# A nanobody against a DUF2703 protein

The starting design was a nanobody that met its target, a DUF2703 domain-containing protein from a Deltaproteobacteria bacterium, with all three CDR loops and part of its framework. All structures and effects described here came from a prediction model, not from measurement, and real binding may differ.

Target sequence: MRKILVEYLRLEKEGNTCSRCASSEDVVKRVVREFSEENPGVEIELKEIPLDEKRIGESNTLRINGKDIKEILKTGEEIKTLCVSGCDMIGGTMYCNSFVYKGKVVDSLPEEMLREALRLVIDKA

Starting nanobody: QVQLQESGGGLVQAGGSLRLSCAASGTIFSSNHFGWYRQAPGKERELVAGIETDGSTGYADSVKSRFTISRDNAKNTVYLQMNSLKPEDTAVYYCAAQDLEYYGTLYWGQGTQVTVSS

Predicted starting complex, target first:
Amino acid sequence: MRKILVEYLRLEKEGNTCSRCASSEDVVKRVVREFSEENPGVEIELKEIPLDEKRIGESNTLRINGKDIKEILKTGEEIKTLCVSGCDMIGGTMYCNSFVYKGKVVDSLPEEMLREALRLVIDKA
Amino acid sequence: QVQLQESGGGLVQAGGSLRLSCAASGTIFSSNHFGWYRQAPGKERELVAGIETDGSTGYADSVKSRFTISRDNAKNTVYLQMNSLKPEDTAVYYCAAQDLEYYGTLYWGQGTQVTVSS
């Protein structure tokens, strides 16, 4: 049985998060479930980690076995983009983590990006 | 090159309204987040309103319910409707664009002055 830890970090206030984080978290939950079903020799533990506003710079972060998805896929450096739904939650200027996938900046985690990263982690074992 | 041109600033009495415009060129309009920022003398530049590529909008607490950000894709223009203006809204207002097709690069306009008299 191959064990993989997936951690998704996002801002949480009163049970809510920003729109990009809500979208990313939905993708993470679905892909983790589907990937486990498609790969019976793999067990994925998903930790959804709520952050307070002091750690907002880490919001929308995806790690697999402690390694950021950007490192796994070698997609480059951290990019932050305007995050207005976070501004509504905490009352200030906010830039949130985004992803780079296939040469484009996208605010929410693409399903195919997570699947590719999980496959690479499995294949390197 | 990305160019942002603000207009619509001026002098207005407290309680009045103004609409700022930001015309964007040299970029794919739909691939940008846009924000309106302001800077009063002796203060830091602050975000007052933003609109993401997916249409999500957000506002600073100080302007919520009084200001409305919108975009017109046919005119490649972002607007800031400012109602119930107060003297503390006096500032230079800047349009900013963050181009997701160009690694999230942030571009700034030259600014337009808004002065609210009591």

Numbering runs sequentially along each chain, without an antibody scheme. Binder His33 in CDR1 rested on target Leu82 and hydrogen-bonded to Asp107. Binder Glu52 in CDR2 formed a salt bridge with target Arg20 and bonded to the Val84 backbone. In CDR3, Gln98 bonded to the backbone of the target's Lys80–Leu82 strand, while Leu100 and Tyr103 supplied nonpolar contacts. Framework Tyr37 hydrogen-bonded to target Tyr95.

Each mutant was compared with the baseline, the best design up to that point. Throughout, mutated residues belong to the binder and the partners they touch belong to the target.

## Along the target's strands

The first mutant combined H33W, G58F and L106Y. His33 had engaged Leu82 and Asp107, Gly58 had grazed Val84 and Asp88, and Leu106 had brushed Tyr95. It came out far behind in the prediction, with no reliable placement on the target. Tryptophan may have been too large for the histidine's site, although any of the new rings could have interfered.

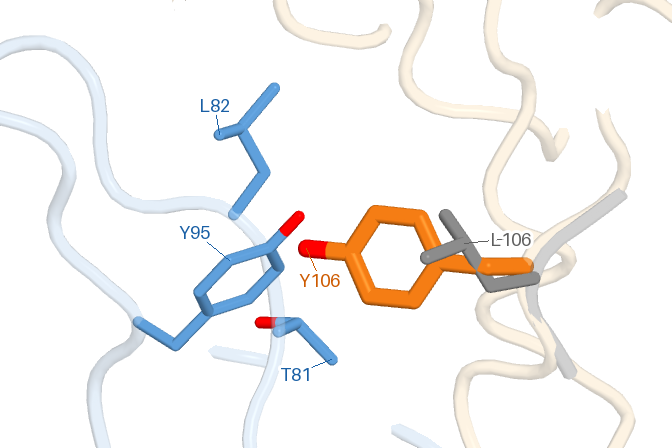
L106Y laid onto the baseline pose near target Thr81, Leu82 and Tyr95, with the old side chain gray, the new one orange and target residues blue. Only one of the repeated predictions is pictured each time, with dashes for its possible hydrogen bonds; only those that persist from model to model count as bonds in the text.

Next came F34Y and Y103G, where Phe34 had only skimmed Leu82 and Tyr103 had lain against Ile79. The predicted effect was negative. Tyr34 kept the same faint contact, but Gly103 hardly reached Ile79 or Val105. Losing the side chain that covered Ile79 was the likelier cause.

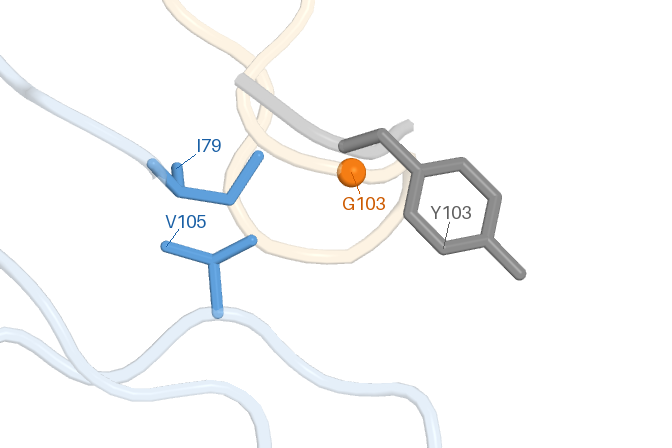
Y103G beside target Ile79 and Val105.

T57I, L100A and L106M replaced a leucine seated against Thr81 and Val105, along with two marginal residues, Thr57 near Val84 and Asp88, and Leu106 near Tyr95. This mutant fell far behind, and the model could not settle on a complex. Alanine at position 100 probably left too little side chain to fill the space.

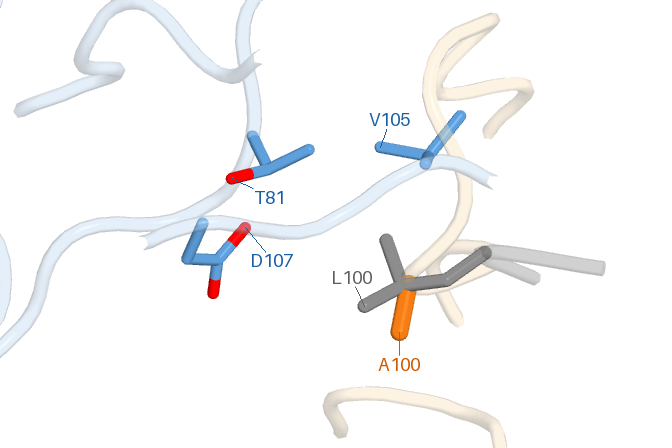
L100A on the baseline pose, with target Thr81, Val105 and Asp107.

G35N, G58V and L106G altered light contacts with Leu82, with Val84 and Asp88, and with Tyr95, respectively. The predicted effect was strongly negative, and the binding position became uncertain. Such faint contacts explained little, though glycines often occupy places that lack room for a side chain.

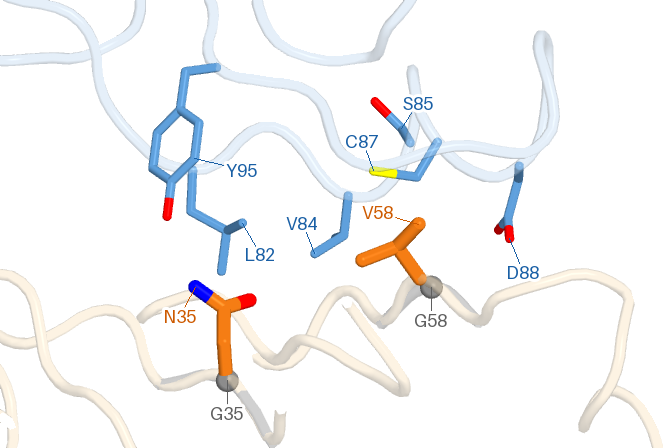
G58V and G35N on the baseline pose, near target Leu82, Val84, Asp88 and Tyr95.

## Around target Leu82 and Val84

H33Y, E52W and Y103A together changed the partners of Leu82 and Asp107, of Arg20 and Val84, and of Ile79. The prediction put this mutant far behind and offered no trustworthy pose. Tryptophan could not replace glutamate in a salt bridge, and alanine offered little to Ile79, so several losses may have added up.

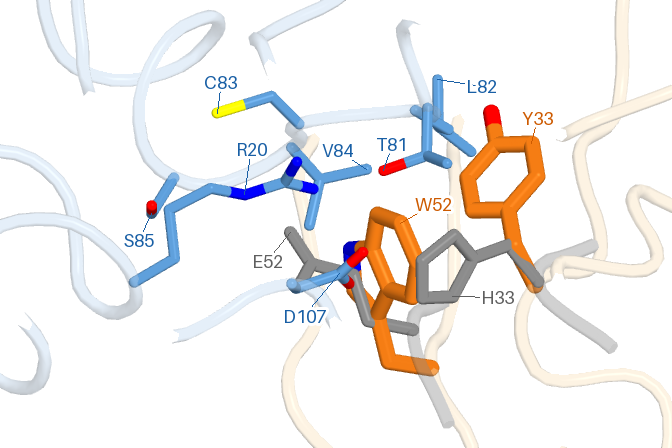
E52W and H33Y on the baseline pose, among target Arg20, Leu82, Val84 and Asp107.

F34S, G35E and G50R affected three residues that lightly touched Leu82, with Gly50 also skirting Val84. A large negative effect was predicted, without a dependable complex. Long charged side chains were plausibly a poor fit beside this nonpolar patch, and removing the Phe34 ring might have disturbed the nanobody's fold.

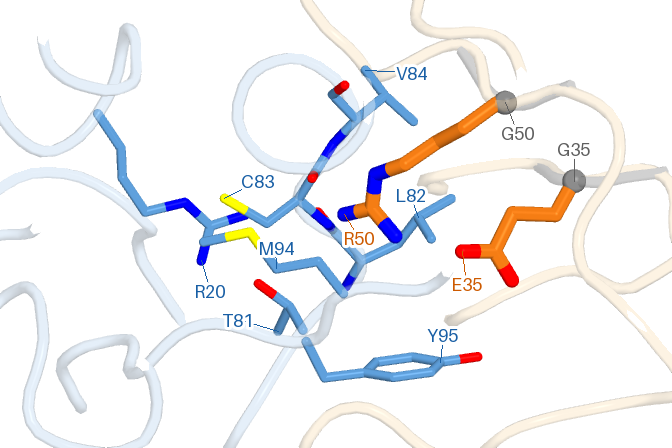
G50R and G35E on the baseline pose, facing target Leu82, Val84 and Tyr95.

## The CDR3 contacts and their surroundings

F34Y, L100F and Y103H followed. Phe34 had bordered Leu82, Leu100 had leaned on Thr81 and Val105, and Tyr103 had covered Ile79. The mutant finished far behind, with no convincing docking. A rigid phenyl ring may not have fitted where leucine did, and histidine offered Ile79 a smaller, more polar surface.

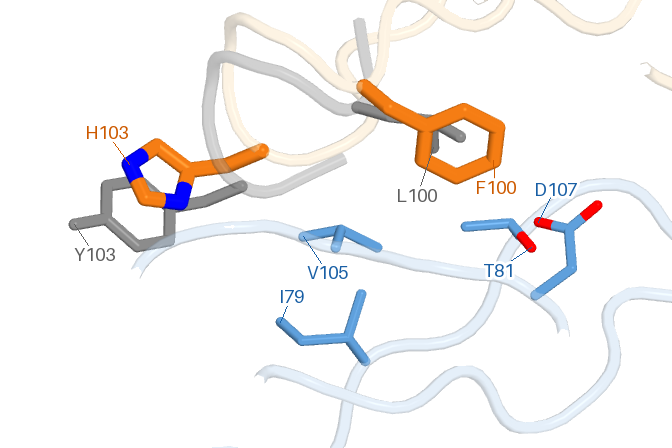
L100F and Y103H with target Ile79, Thr81 and Val105.

S56N was paired with Y103R. Ser56 had sat just within reach of Ser19 and Val84, while Tyr103 had rested on Ile79. This mutant came out ahead in the prediction and became the baseline. Asn56 hydrogen-bonded to Ser19, and Arg103 added a salt bridge to Glu77 while staying against Ile79. Asparagine's extra reach probably helped, as might arginine's combination of a nonpolar stem and a charged tip, but their shares could not be separated.

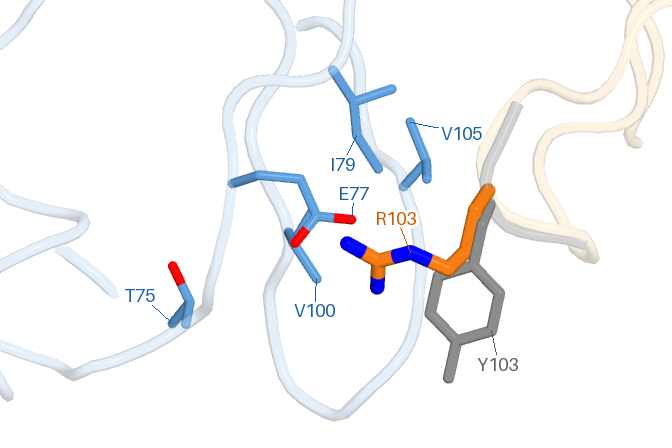
Y103R near target Glu77, Ile79, Val100 and Val105.

E52D, L100K and L106V were made on this baseline. Glu52 had contacted Val84 and bonded to its backbone, Leu100 had met Thr81 and shared a backbone hydrogen bond with Val105, and Leu106 had grazed Tyr95. The predicted effect was heavily negative, and no clear pose emerged. Aspartate kept the charge but perhaps fell short of its partner, while lysine brought a charge to a largely nonpolar contact.

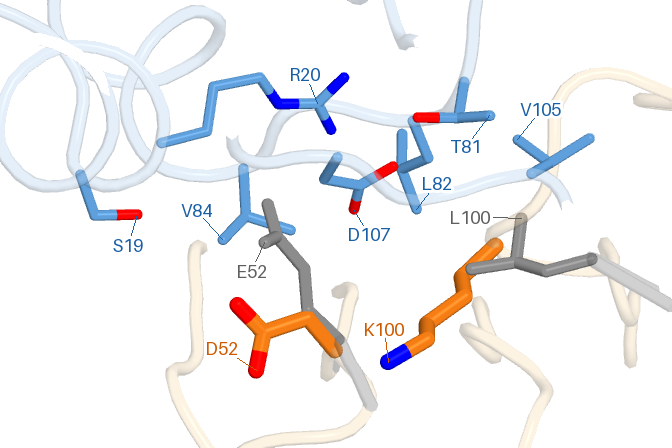
E52D and L100K on the baseline pose, with target Arg20, Thr81, Val84 and Val105.

The next mutant carried S31R, R103M and L106E. Ser31 had lacked a lasting contact, Arg103 had engaged Glu77 and Ile79, and Leu106 had remained at the edge of Tyr95. The prediction placed it ahead, and all three mutations were carried forward. Arg31 hydrogen-bonded to the Val105 backbone, and Glu106 both lay against Tyr95 and hydrogen-bonded to it. Met103 gave up the salt bridge but spread across Ile79, Val100 and Val105, a nonpolar cluster that seemed well suited to its flexible chain. The Glu77 bridge was thus dispensable in this combination.

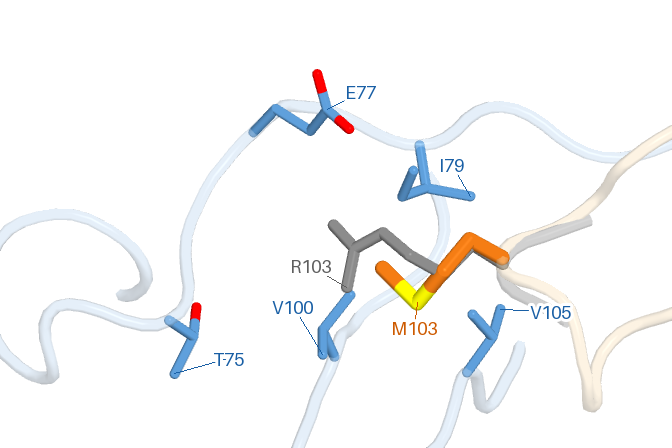
R103M among target Glu77, Ile79, Val100 and Val105.

I51L, E101D and Y102R concerned the periphery: Ile51 had brushed Val84, Glu101 had scarcely met Lys104, and Tyr102 had no regular partner. The predicted effect was positive, making this the new baseline. Asp101 formed a salt bridge with Lys104, while neither Leu51 nor Arg102 held a target contact. The shorter acid may have positioned its charge better, though indirect effects of the other mutations remained possible.

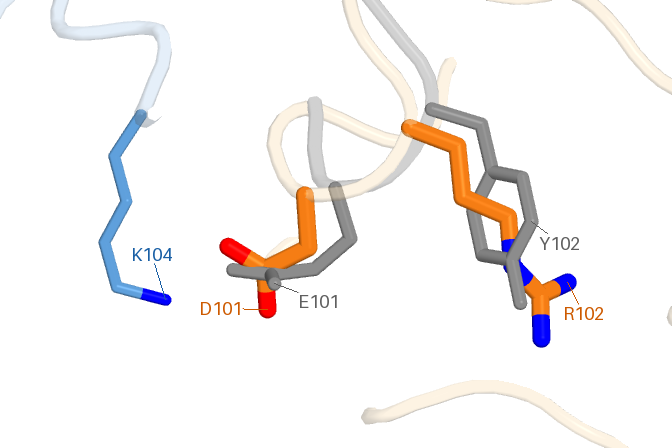
E101D and Y102R with target Lys104.

## CDR1, CDR2 and their neighbors

G50Y, L51E and L100Q changed a glycine bordering Leu82 and Val84, a leucine without a steady partner, and the leucine on Thr81 and Val105. The mutant trailed far behind and could not be placed with confidence. Tyrosine may have crowded position 50, and glutamine was probably too polar for position 100.

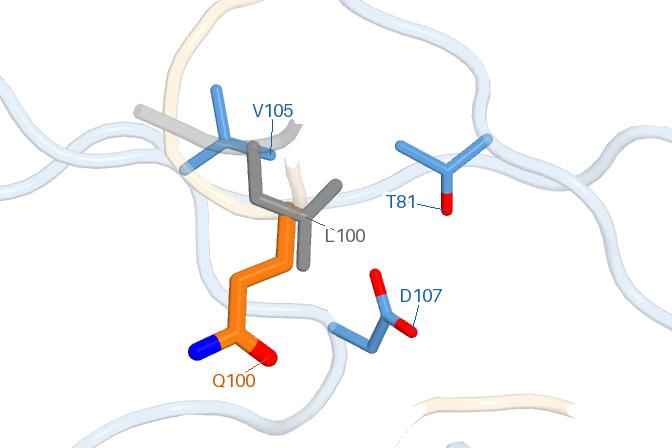
L100Q on the baseline pose, beside target Thr81, Val105 and Asp107.

H33Y was then combined with T57N and G104T. His33 had been touching Thr81 and Leu82 and bonding to Asp107, whereas Thr57 and Gly104 had only skimmed Val84 and Val105, respectively. The predicted effect was sharply negative, leaving the pose unresolved. Tyrosine's hydroxyl might have overshot the position that histidine used for hydrogen bonding, and threonine could have constrained the CDR3 turn.

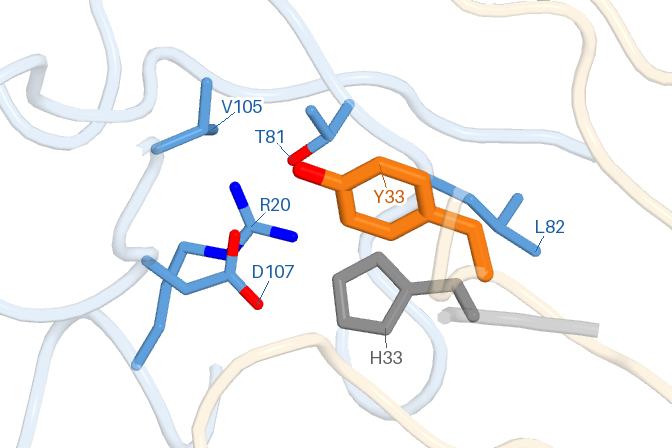
H33Y with target Arg20, Thr81, Leu82 and Asp107.

R31Y, H33L and E52W replaced three hydrogen-bonding residues. Arg31 had reached the Val105 backbone and His33 had reached Asp107, while Glu52 had linked Arg20, Val84 and Ser85. This mutant landed far behind in the prediction, with no credible arrangement on the target. Leucine's side chain cannot hydrogen-bond and tryptophan carries no charge, so much of this polar network was presumably lost.

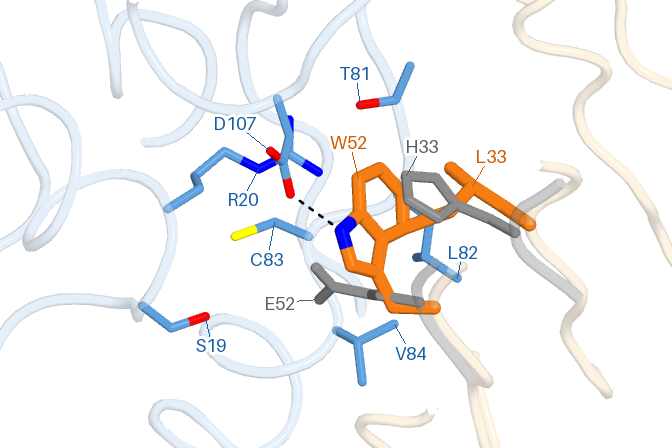
E52W and H33L near target Arg20, Leu82, Val84 and Asp107.

R31I and D101E exchanged the residues bonded to the Val105 backbone and to Lys104. The mutant came out behind. Neither Ile31 nor Glu101 maintained a target contact. Isoleucine has no side-chain donor, and glutamate again failed to pair with Lys104, suggesting that length mattered as well as charge.

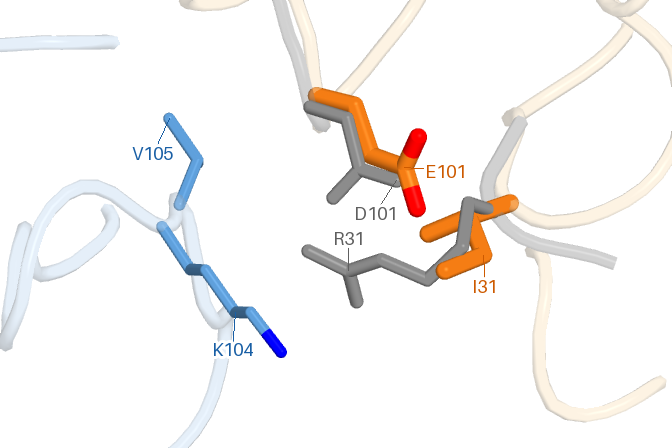
R31I and D101E beside target Lys104 and Val105.

F34L, G58V and D101E altered slight contacts with Leu82 and Val84, together with the Lys104 salt bridge. The predicted effect was large and negative. Leu34 still grazed Leu82, and Val58 gained contact with Val84, Cys87 and Asp88, but Glu101 only brushed Lys104. The hydrogen bonds from the unchanged Arg31 and Asn56 also disappeared. Added bulk at position 58 may have shifted the binder, trading polar contacts for new packing.

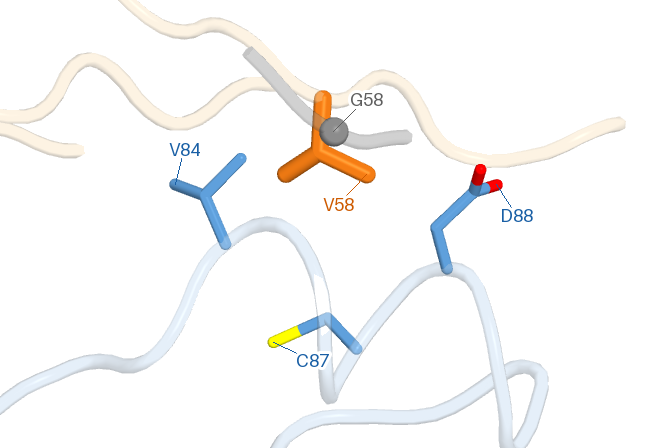
G58V with target Val84, Cys87 and Asp88.

## The resulting interface

The best design carried S31R, I51L, S56N, E101D, Y102R, Y103M and L106E. It came out far ahead of the starting nanobody in the prediction, and its interface was modelled with confidence.

Final nanobody: QVQLQESGGGLVQAGGSLRLSCAASGTIFSRNHFGWYRQAPGKERELVAGLETDGNTGYADSVKSRFTISRDNAKNTVYLQMNSLKPEDTAVYYCAAQDLDRMGTEYWGQGTQVTVSS

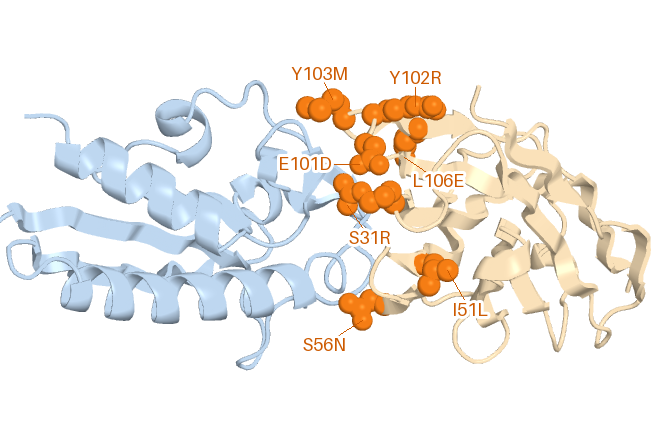
The whole final complex, with the target pale blue, the binder pale orange and the side chains that differ from the start as orange spheres.

The predictions favored keeping a core of binder residues: His33 against target Thr81, Leu82 and Asp107; Glu52 reaching target Arg20, Val84 and Ser85; and Leu100 against target Thr81 and Val105. Every mutant that changed one of these fell far behind, though always with other mutations present. Binder Gln98 and Tyr37, which hydrogen-bonded to the target's Lys80–Leu82 backbone and Tyr95, were never varied.

Around that core, the predictions favored a long side chain with nonpolar surface at binder position 103, such as methionine, to cover target Ile79, Val100 and Val105. They also favored polar groups of suitable reach: Arg31 for the target's Val105 backbone, Asn56 for Ser19, Asp101 for Lys104 and Glu106 for Tyr95. They weighed against small residues at position 103, the longer acid at 101, and added side chains at binder glycines 35, 50, 58 and 104, with the caution that none of these mutations was tested alone.